User: The target is a polyketide cyclase from Nocardia.

Target sequence: MKMSVEFEINQTAHYPYPAAQVWRLCGTPGRIDQWLPAVKKSWMDGDIRYAELEGGAGQARERITEHNDEQYFYAYDYIDGPLVLKEFSSRFAVSAATDGGCTVVWTARFRADSEAEGAGLKEAVDGMYEGGLEQIGEVLRPGRE

Starting minibinder: SQKENMMIFMATIFPQRKERLKKRNKRRIERGEGITVKEAIEQVIKLLKKDIRTLITTYKILN

This is the structural model for those sequences.
């Protein structure tokens, strides 16, 4: 039996925009290249999202397992890509906030062969998710030039 | 290999993150939106230290 360690990602951001507006940008999984800086180009083939990563880092494939435009979330599993992320699953969700804005919660979990290896993988995925959430705010910011 | 893939990925996303921070801070300074030049520099240095720590740790683990 292979010994492995579980890691979690929980990235959140608040936006002063209605949830529907953020979901309009982010709620189509195959268009993640519109806002996620690490992704040069993305598309769908059936329920599989393909993401060509920037910098020649390679291509990732993910299966969209759940997609709900009424509740503003989708979930997916990692099939393969430049990083070996074992048993990786993720959920992207937008919730209306009481102040008229919204909150995005982007969570994931995966396993790695050691604590040290998984910590490095977690830093990489955290960095990509954090950058994406920052870019959503930039794309939607009024008066951007 | 996993080592090569991790390093390629980090080498791709960390510079993007740094450039976004620099652009955002430049705009905030130009518009007087609550950050000084010193604070902007300190934020970039903090991010670079974090990224370098991650790269060093990853390199040590994989060698």
């Amino acid at each position: 039996m292979k010994m492995s360690v579980e890691f979690e990602i929980n990235q959140t951001a608040h936006y002063p925009y209605p949830a529907a507006q953020v979901w309009r940008l982010c709620g189509t999984p195959g268009r993640i290249d519109q806002w996620l800086p690490a992704v040069k180009k993305s598309w769908m083939d059936g329920d599989i999202r393909y993401a060509e990563l920037e910098g020649g880092a390679g291509q990732a494939r993910e299966r969209i397992t759940e997609h709900n435009d009424e509740q503003y979330f989708y979930a997916y599993d990692y099939i393969d890509g430049p990083l070996v992320l074992k048993e990786f699953s993720s959920r992207f969700a937008v919730s209306a906030a009481t102040d008229g804005g919204c909150t995005v919660v982007w969570t994931a979990r995966f396993r790695a062969d050691s604590e040290a290896e998984g910590a490095g993988l977690k830093e990489a995925v955290d960095g990509m998710y954090e950058g994406g959430l920052e870019q959503i705010g930039e794309v939607l910011r009024p008066g951007r030039e | 290999s996993q080592k090569e893939n991790m390093m390629i990925f980090m080498a791709t996303i960390f510079p993007q993150r740094k450039e976004r921070l620099k652009k955002r801070n430049k705009r905030r300074i130009e518009r007087g939106e609550g950050i000084t030049v010193k604070e902007a520099i300190e934020q970039v240095i903090k991010l670079l230290k974090k990224d370098i720590r991650t790269l060093i740790t990853t390199y040590k683990i994989l060698n």

Expert: The structures and binding effects that follow may be plausible, but they are computed, not measured.

User: What does p.Ile8Asp + p.Phe9Tyr do in the binder's first helix?

Expert: Neither old residue has a known partner, since the starting design has no reliable placement on the target. The variant is predicted to bind worse. It is also unplaced, so contacts offer no explanation.

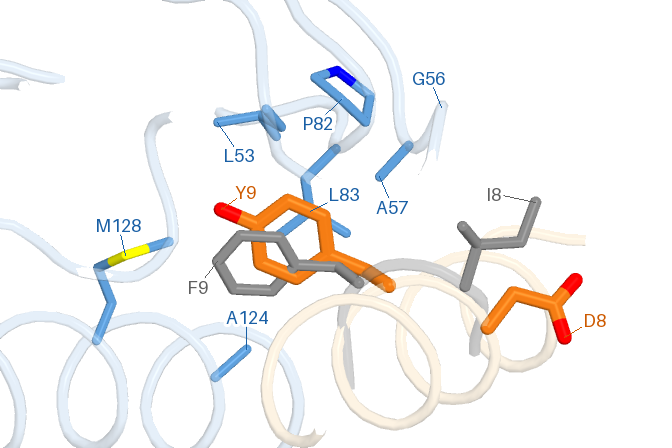
Binder p.Ile8Asp + p.Phe9Tyr near target Leu53, Ala57 and Met128, with old side chains gray, new ones orange and target residues blue. Here and below, any dashes link polar atoms that lie close in one sampled model; the text goes by what most predictions agree on, which may be fewer bonds.

User: And p.Met6Trp, in the same helix?

Expert: Met6 has no dependable contacts either. Tryptophan scores below the parent, still the starting design, and its bulky ring brings no settled pose.

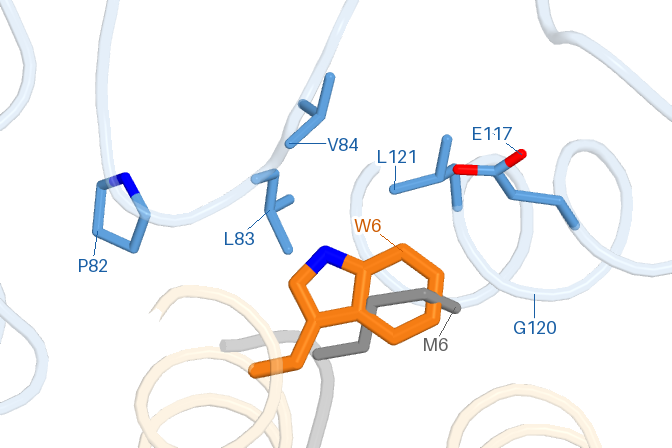
Binder p.Met6Trp near target Leu83, Gly120 and Leu121.

User: What about p.Gln2Glu + p.Ile8Phe + p.Arg27Glu?

Expert: All three sit in the first helix, without established partners. This more acidic variant is predicted to bind worse and remains unplaced, with no one substitution identifiable as the cause.

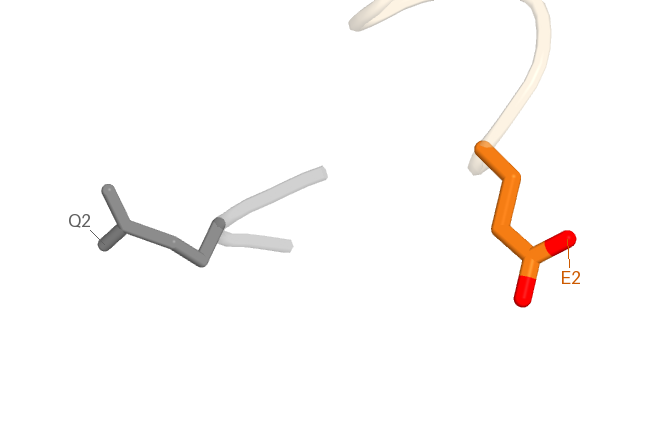
Binder p.Gln2Glu, with the designs superimposed and no target residue close enough to draw.

User: How does p.Lys50Met fare in the second helix?

Expert: Lys50 has no trustworthy contacts. Exchanging its charge for a hydrophobic chain scores below the parent, and the pose stays uncertain.

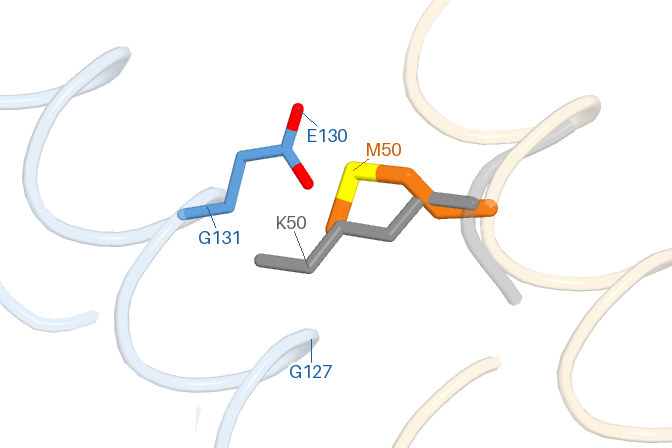
Binder p.Lys50Met near target Gly127, Glu130 and Gly131, with the designs superimposed.

User: And p.Arg20Gln?

Expert: Arg20, in the first helix, also lacks a defined partner. Neutral glutamine is predicted to bind worse, again without a pose to show why.

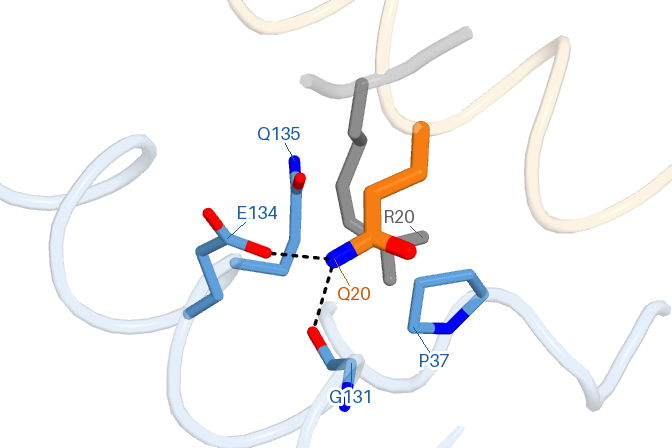
Binder p.Arg20Gln near target Pro37, Glu134 and Gln135.

User: What happens with p.Phe9Leu?

Expert: Phe9 has no assignable contacts. Leucine scores above the parent and is carried forward. The binder now has a credible pose, with Leu9 against target Leu53, Ala57, Leu83 and Met128. This hydrophobic patch probably accommodates a branched aliphatic chain more easily than an aromatic ring.

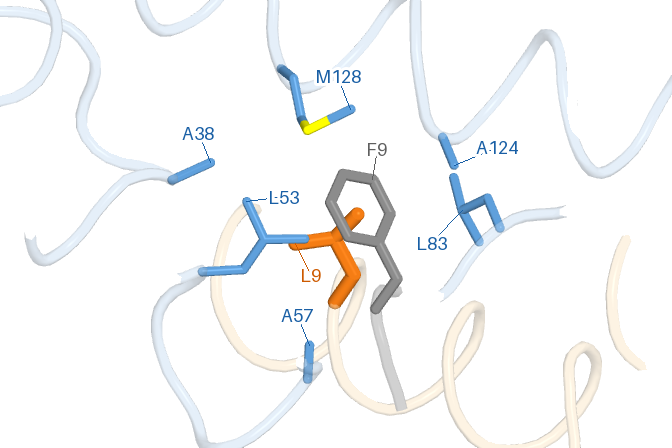
Binder p.Phe9Leu near target Leu53, Ala57, Leu83 and Met128.

User: What does p.Ile8Lys + p.Lys50Arg do from there?

Expert: Ile8 rests on target Ala57, while Lys50 makes no lasting target contact. The pair is predicted to bind better and becomes the parent. Lys8 keeps the Ala57 contact, which binder Leu9 loses, and hydrogen-bonds to the backbone of target Gly56. Arg50 finds no steady partner. Lysine's long chain and polar tip may suit this loop, though the step doesn't separate the substitutions.

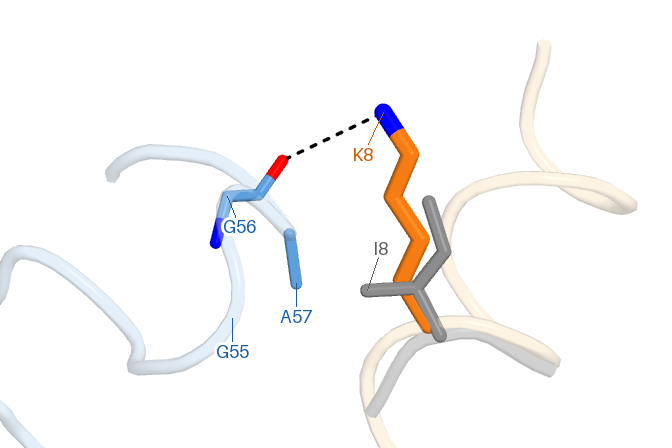
Binder p.Ile8Lys beside target Gly55, Gly56 and Ala57.

User: How about p.Met6Gln + p.Leu9Gln + p.Arg27Leu?

Expert: Met6 lies against target Leu83, Gly120 and Leu121, and Leu9 against Met128. Arg27 forms a salt bridge with target Glu138 and touches the like-charged Arg141. The variant scores far below the parent and loses its defined pose. Putting amides on a hydrophobic surface while removing a charge pair is a likely reason, with the individual costs unknown.

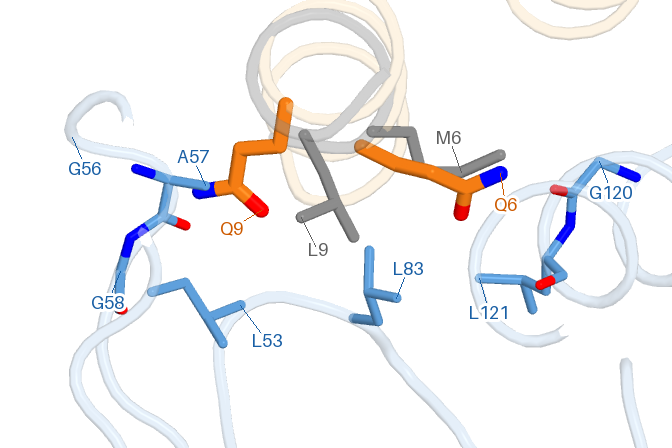
Binder p.Met6Gln and p.Leu9Gln near target Leu53, Leu83 and Leu121, with the designs superimposed.

User: And p.Glu33Asp, in the binder's loop?

Expert: Glu33 has no consistent target contact. Aspartate is predicted to bind better and is kept, although it has none either. Elsewhere, binder Gln2 gains contact with target Leu83, and binder Arg31 is no longer close to target Arg141. Eased repulsion might help, but the effect would be indirect.

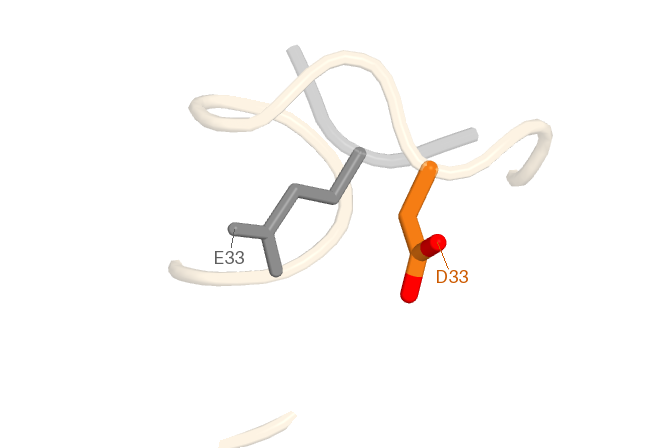
Binder p.Glu33Asp, with no target residue close enough to draw.

User: What does p.Lys8His do?

Expert: Lys8 hydrogen-bonds to the target's Gly56 backbone and touches Ala57. Histidine scores far below the parent, leaving the binder without a reliable pose. Its shorter, mostly neutral side chain probably cannot reproduce lysine's reach to the loop.

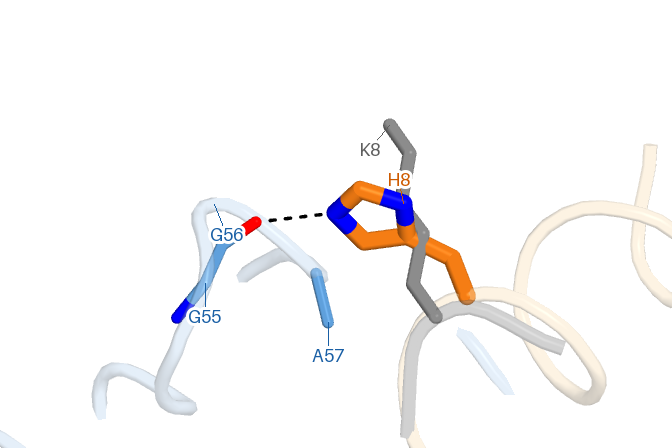
Binder p.Lys8His beside target Gly55, Gly56 and Ala57.

User: What about p.Lys8Leu + p.Arg17Gln + p.Arg20Gln?

Expert: Lys8 holds that same loop, Arg17 forms a salt bridge with target Glu130, and Arg20 forms one with Glu134 while touching Gly131. The variant is predicted to bind much worse, with no dependable placement. Leucine's side chain cannot hydrogen-bond and glutamine cannot form salt bridges, so the loss plausibly reflects several missing polar links.

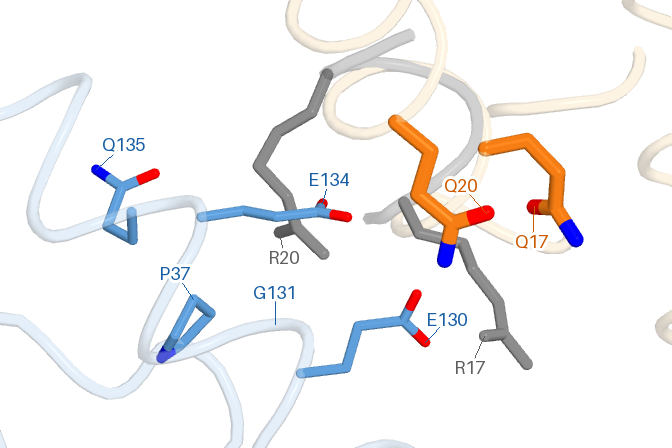
Binder p.Arg17Gln and p.Arg20Gln near target Glu130, Gly131 and Glu134, with the designs superimposed.

User: And p.Asn5Asp?

Expert: Asn5, early in the first helix, touches target Pro82 and hydrogen-bonds to its backbone. Aspartate scores far below the parent, and the pose becomes uncertain. It lacks the amide that can donate to a backbone carbonyl, which may matter in this particular parent.

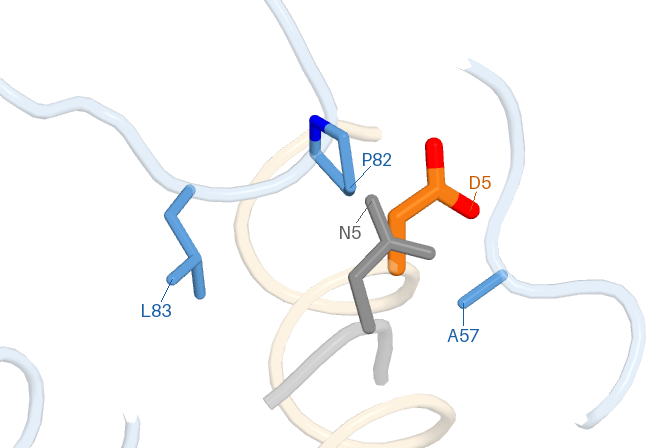
Binder p.Asn5Asp near target Ala57, Pro82 and Leu83.

User: How does p.Ile13His + p.Gln16Met + p.Arg17Tyr fare?

Expert: Ile13 sits on target Gly127 and Met128, Gln16 touches Pro37 and hydrogen-bonds to its backbone, and Arg17 pairs with Glu130. Predicted binding is much worse, and no clear pose survives. Each replacement abandons the chemistry of its contact, whether aliphatic, amide or cationic, so any of them could contribute.

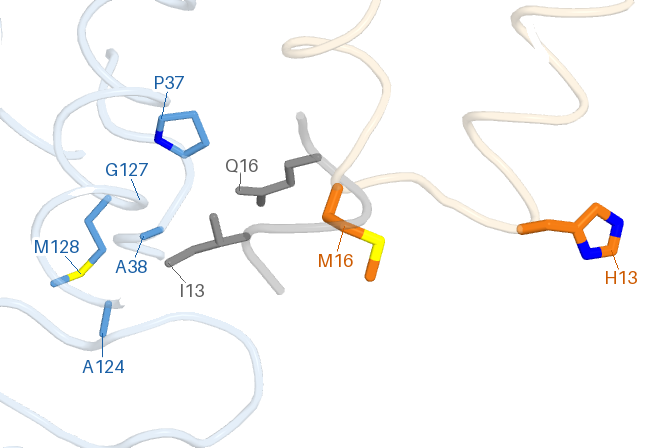
Binder p.Ile13His and p.Gln16Met near target Pro37, Gly127 and Met128, with the designs superimposed.

User: What happens with p.Asn5Ile + p.Met6Leu?

Expert: Asn5 bonds to the target's Pro82 backbone, and Met6 contacts Leu83, Gly120 and Leu121. The pair scores far below the parent. Ile5 touches Pro82 without the hydrogen bond, and Leu6 keeps methionine's partners. Binder Leu9 trades target Met128 for Ala57 and Leu83, binder Lys8 loses its bond to Gly56, and binder Gln2 leaves Leu83. The branched side chains may seat the helix less well.

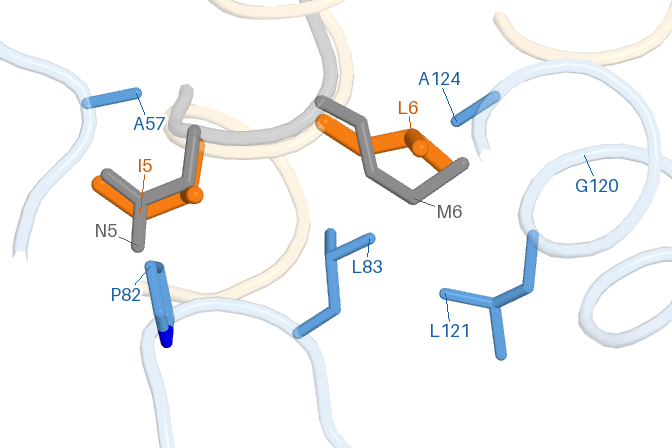
Binder p.Asn5Ile + p.Met6Leu near target Pro82, Leu83 and Leu121.

User: And p.Asn5Asp + p.Pro15Leu + p.Thr54Ile?

Expert: Asn5 has its bond to target Pro82, Pro15 has no steady partner, and Thr54, in the second helix, touches target Glu123. The combination is predicted to bind much better and becomes the parent. Asp5 touches target Ala57 and Pro82 without that bond, Ile54 still touches Glu123, and Leu15 makes no lasting contact. Binder Gln2 moves from target Leu83 and Val84 to Pro82 and a hydrogen bond with the Gly81 backbone, while binder Leu9 regains Ala57.

Since aspartate alone scores far lower, the gain appears to need one or both companions. Removing a proline may regularize the first helix, but no variant isolates that effect.

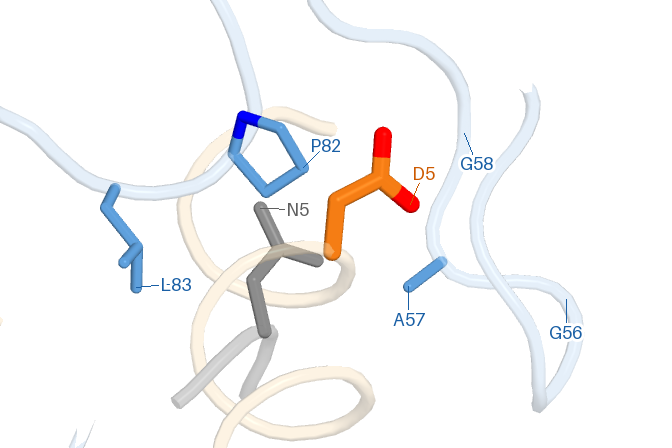
Binder p.Asn5Asp near target Gly56, Ala57, Pro82 and Leu83.

User: What does p.Arg24Met do?

Expert: Arg24, further along the first helix, forms a salt bridge with target Glu134. Methionine scores below the parent. It makes no steady target contact, suggesting that the charge matters here and a long chain alone is not enough.

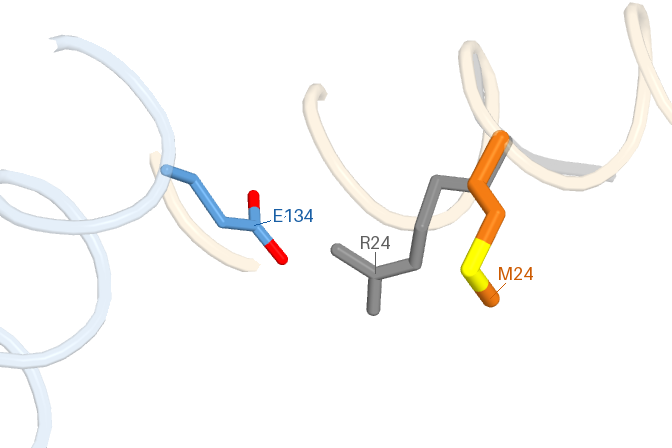
Binder p.Arg24Met near target Glu134.

User: How about p.Asp5Glu + p.Arg17Pro?

Expert: Asp5 touches target Ala57 and Pro82, and Arg17 now pairs with target Glu123. The variant is predicted to bind much worse. It adopts a different pose, in which neither new residue holds a target contact. Proline removes the charge and probably distorts the helix, though the longer Glu5 may also contribute.

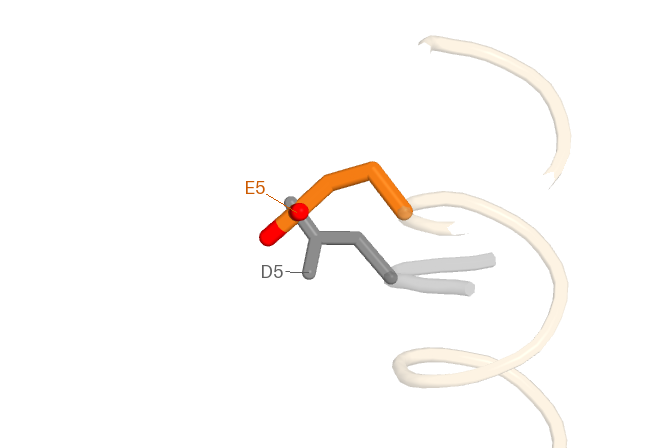
Binder p.Asp5Glu, with the designs superimposed and no target residue close enough to draw.

User: Which design comes out best overall?

Expert: The one carrying p.Asn5Asp + p.Ile8Lys + p.Phe9Leu + p.Pro15Leu + p.Glu33Asp + p.Lys50Arg + p.Thr54Ile. It is predicted to bind far better than the start, with a confidently modelled interface.

Final sequence: SQKEDMMKLMATIFLQRKERLKKRNKRRIERGDGITVKEAIEQVIKLLKRDIRILITTYKILN

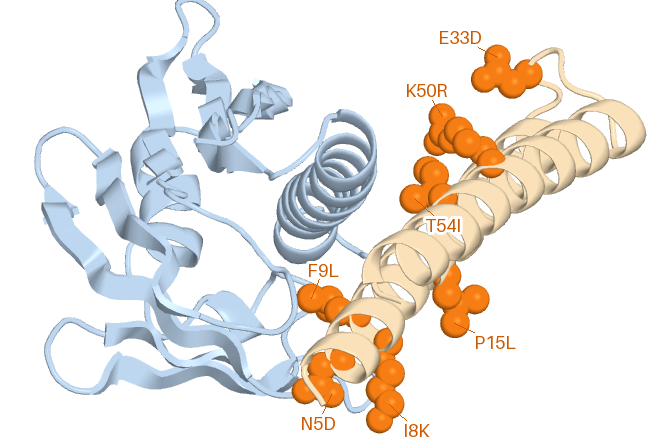
The final complex, with the target pale blue, the binder pale orange and side chains that differ from the start as orange spheres.

User: What does this target want from a binder?

Expert: The predictions favor a helix with a hydrophobic face and a basic stretch beyond it. Binder Met6, Leu9 and Ile13 cover target Leu53, Pro82, Leu83, Leu121, Ala124 and Met128, with leucine at position 9 the best-supported choice. Binder Met10, Phe14, Ile54 and Ile61 extend the packing along the target helix from Ala116 to Glu123.

Binder Arg17 pairs with target Glu123, Arg20 and Arg24 with Glu134, and Arg27 with Glu138, favoring long positive side chains there. At the target's loops, binder Gln2 and Gln16 hydrogen-bond to the Gly81 and Pro37 backbones. Lysine is favored at position 8, although the final model retains only its Ala57 contact, and Asp5 is favored only alongside the Leu15 and Ile54 pair.

The predictions argue against aromatic or polar residues at position 9, tryptophan at 6, histidine at 8 and neutralizing the contacting arginines. They also suggest avoiding proline within the binding helix, though that evidence comes only from combined substitutions.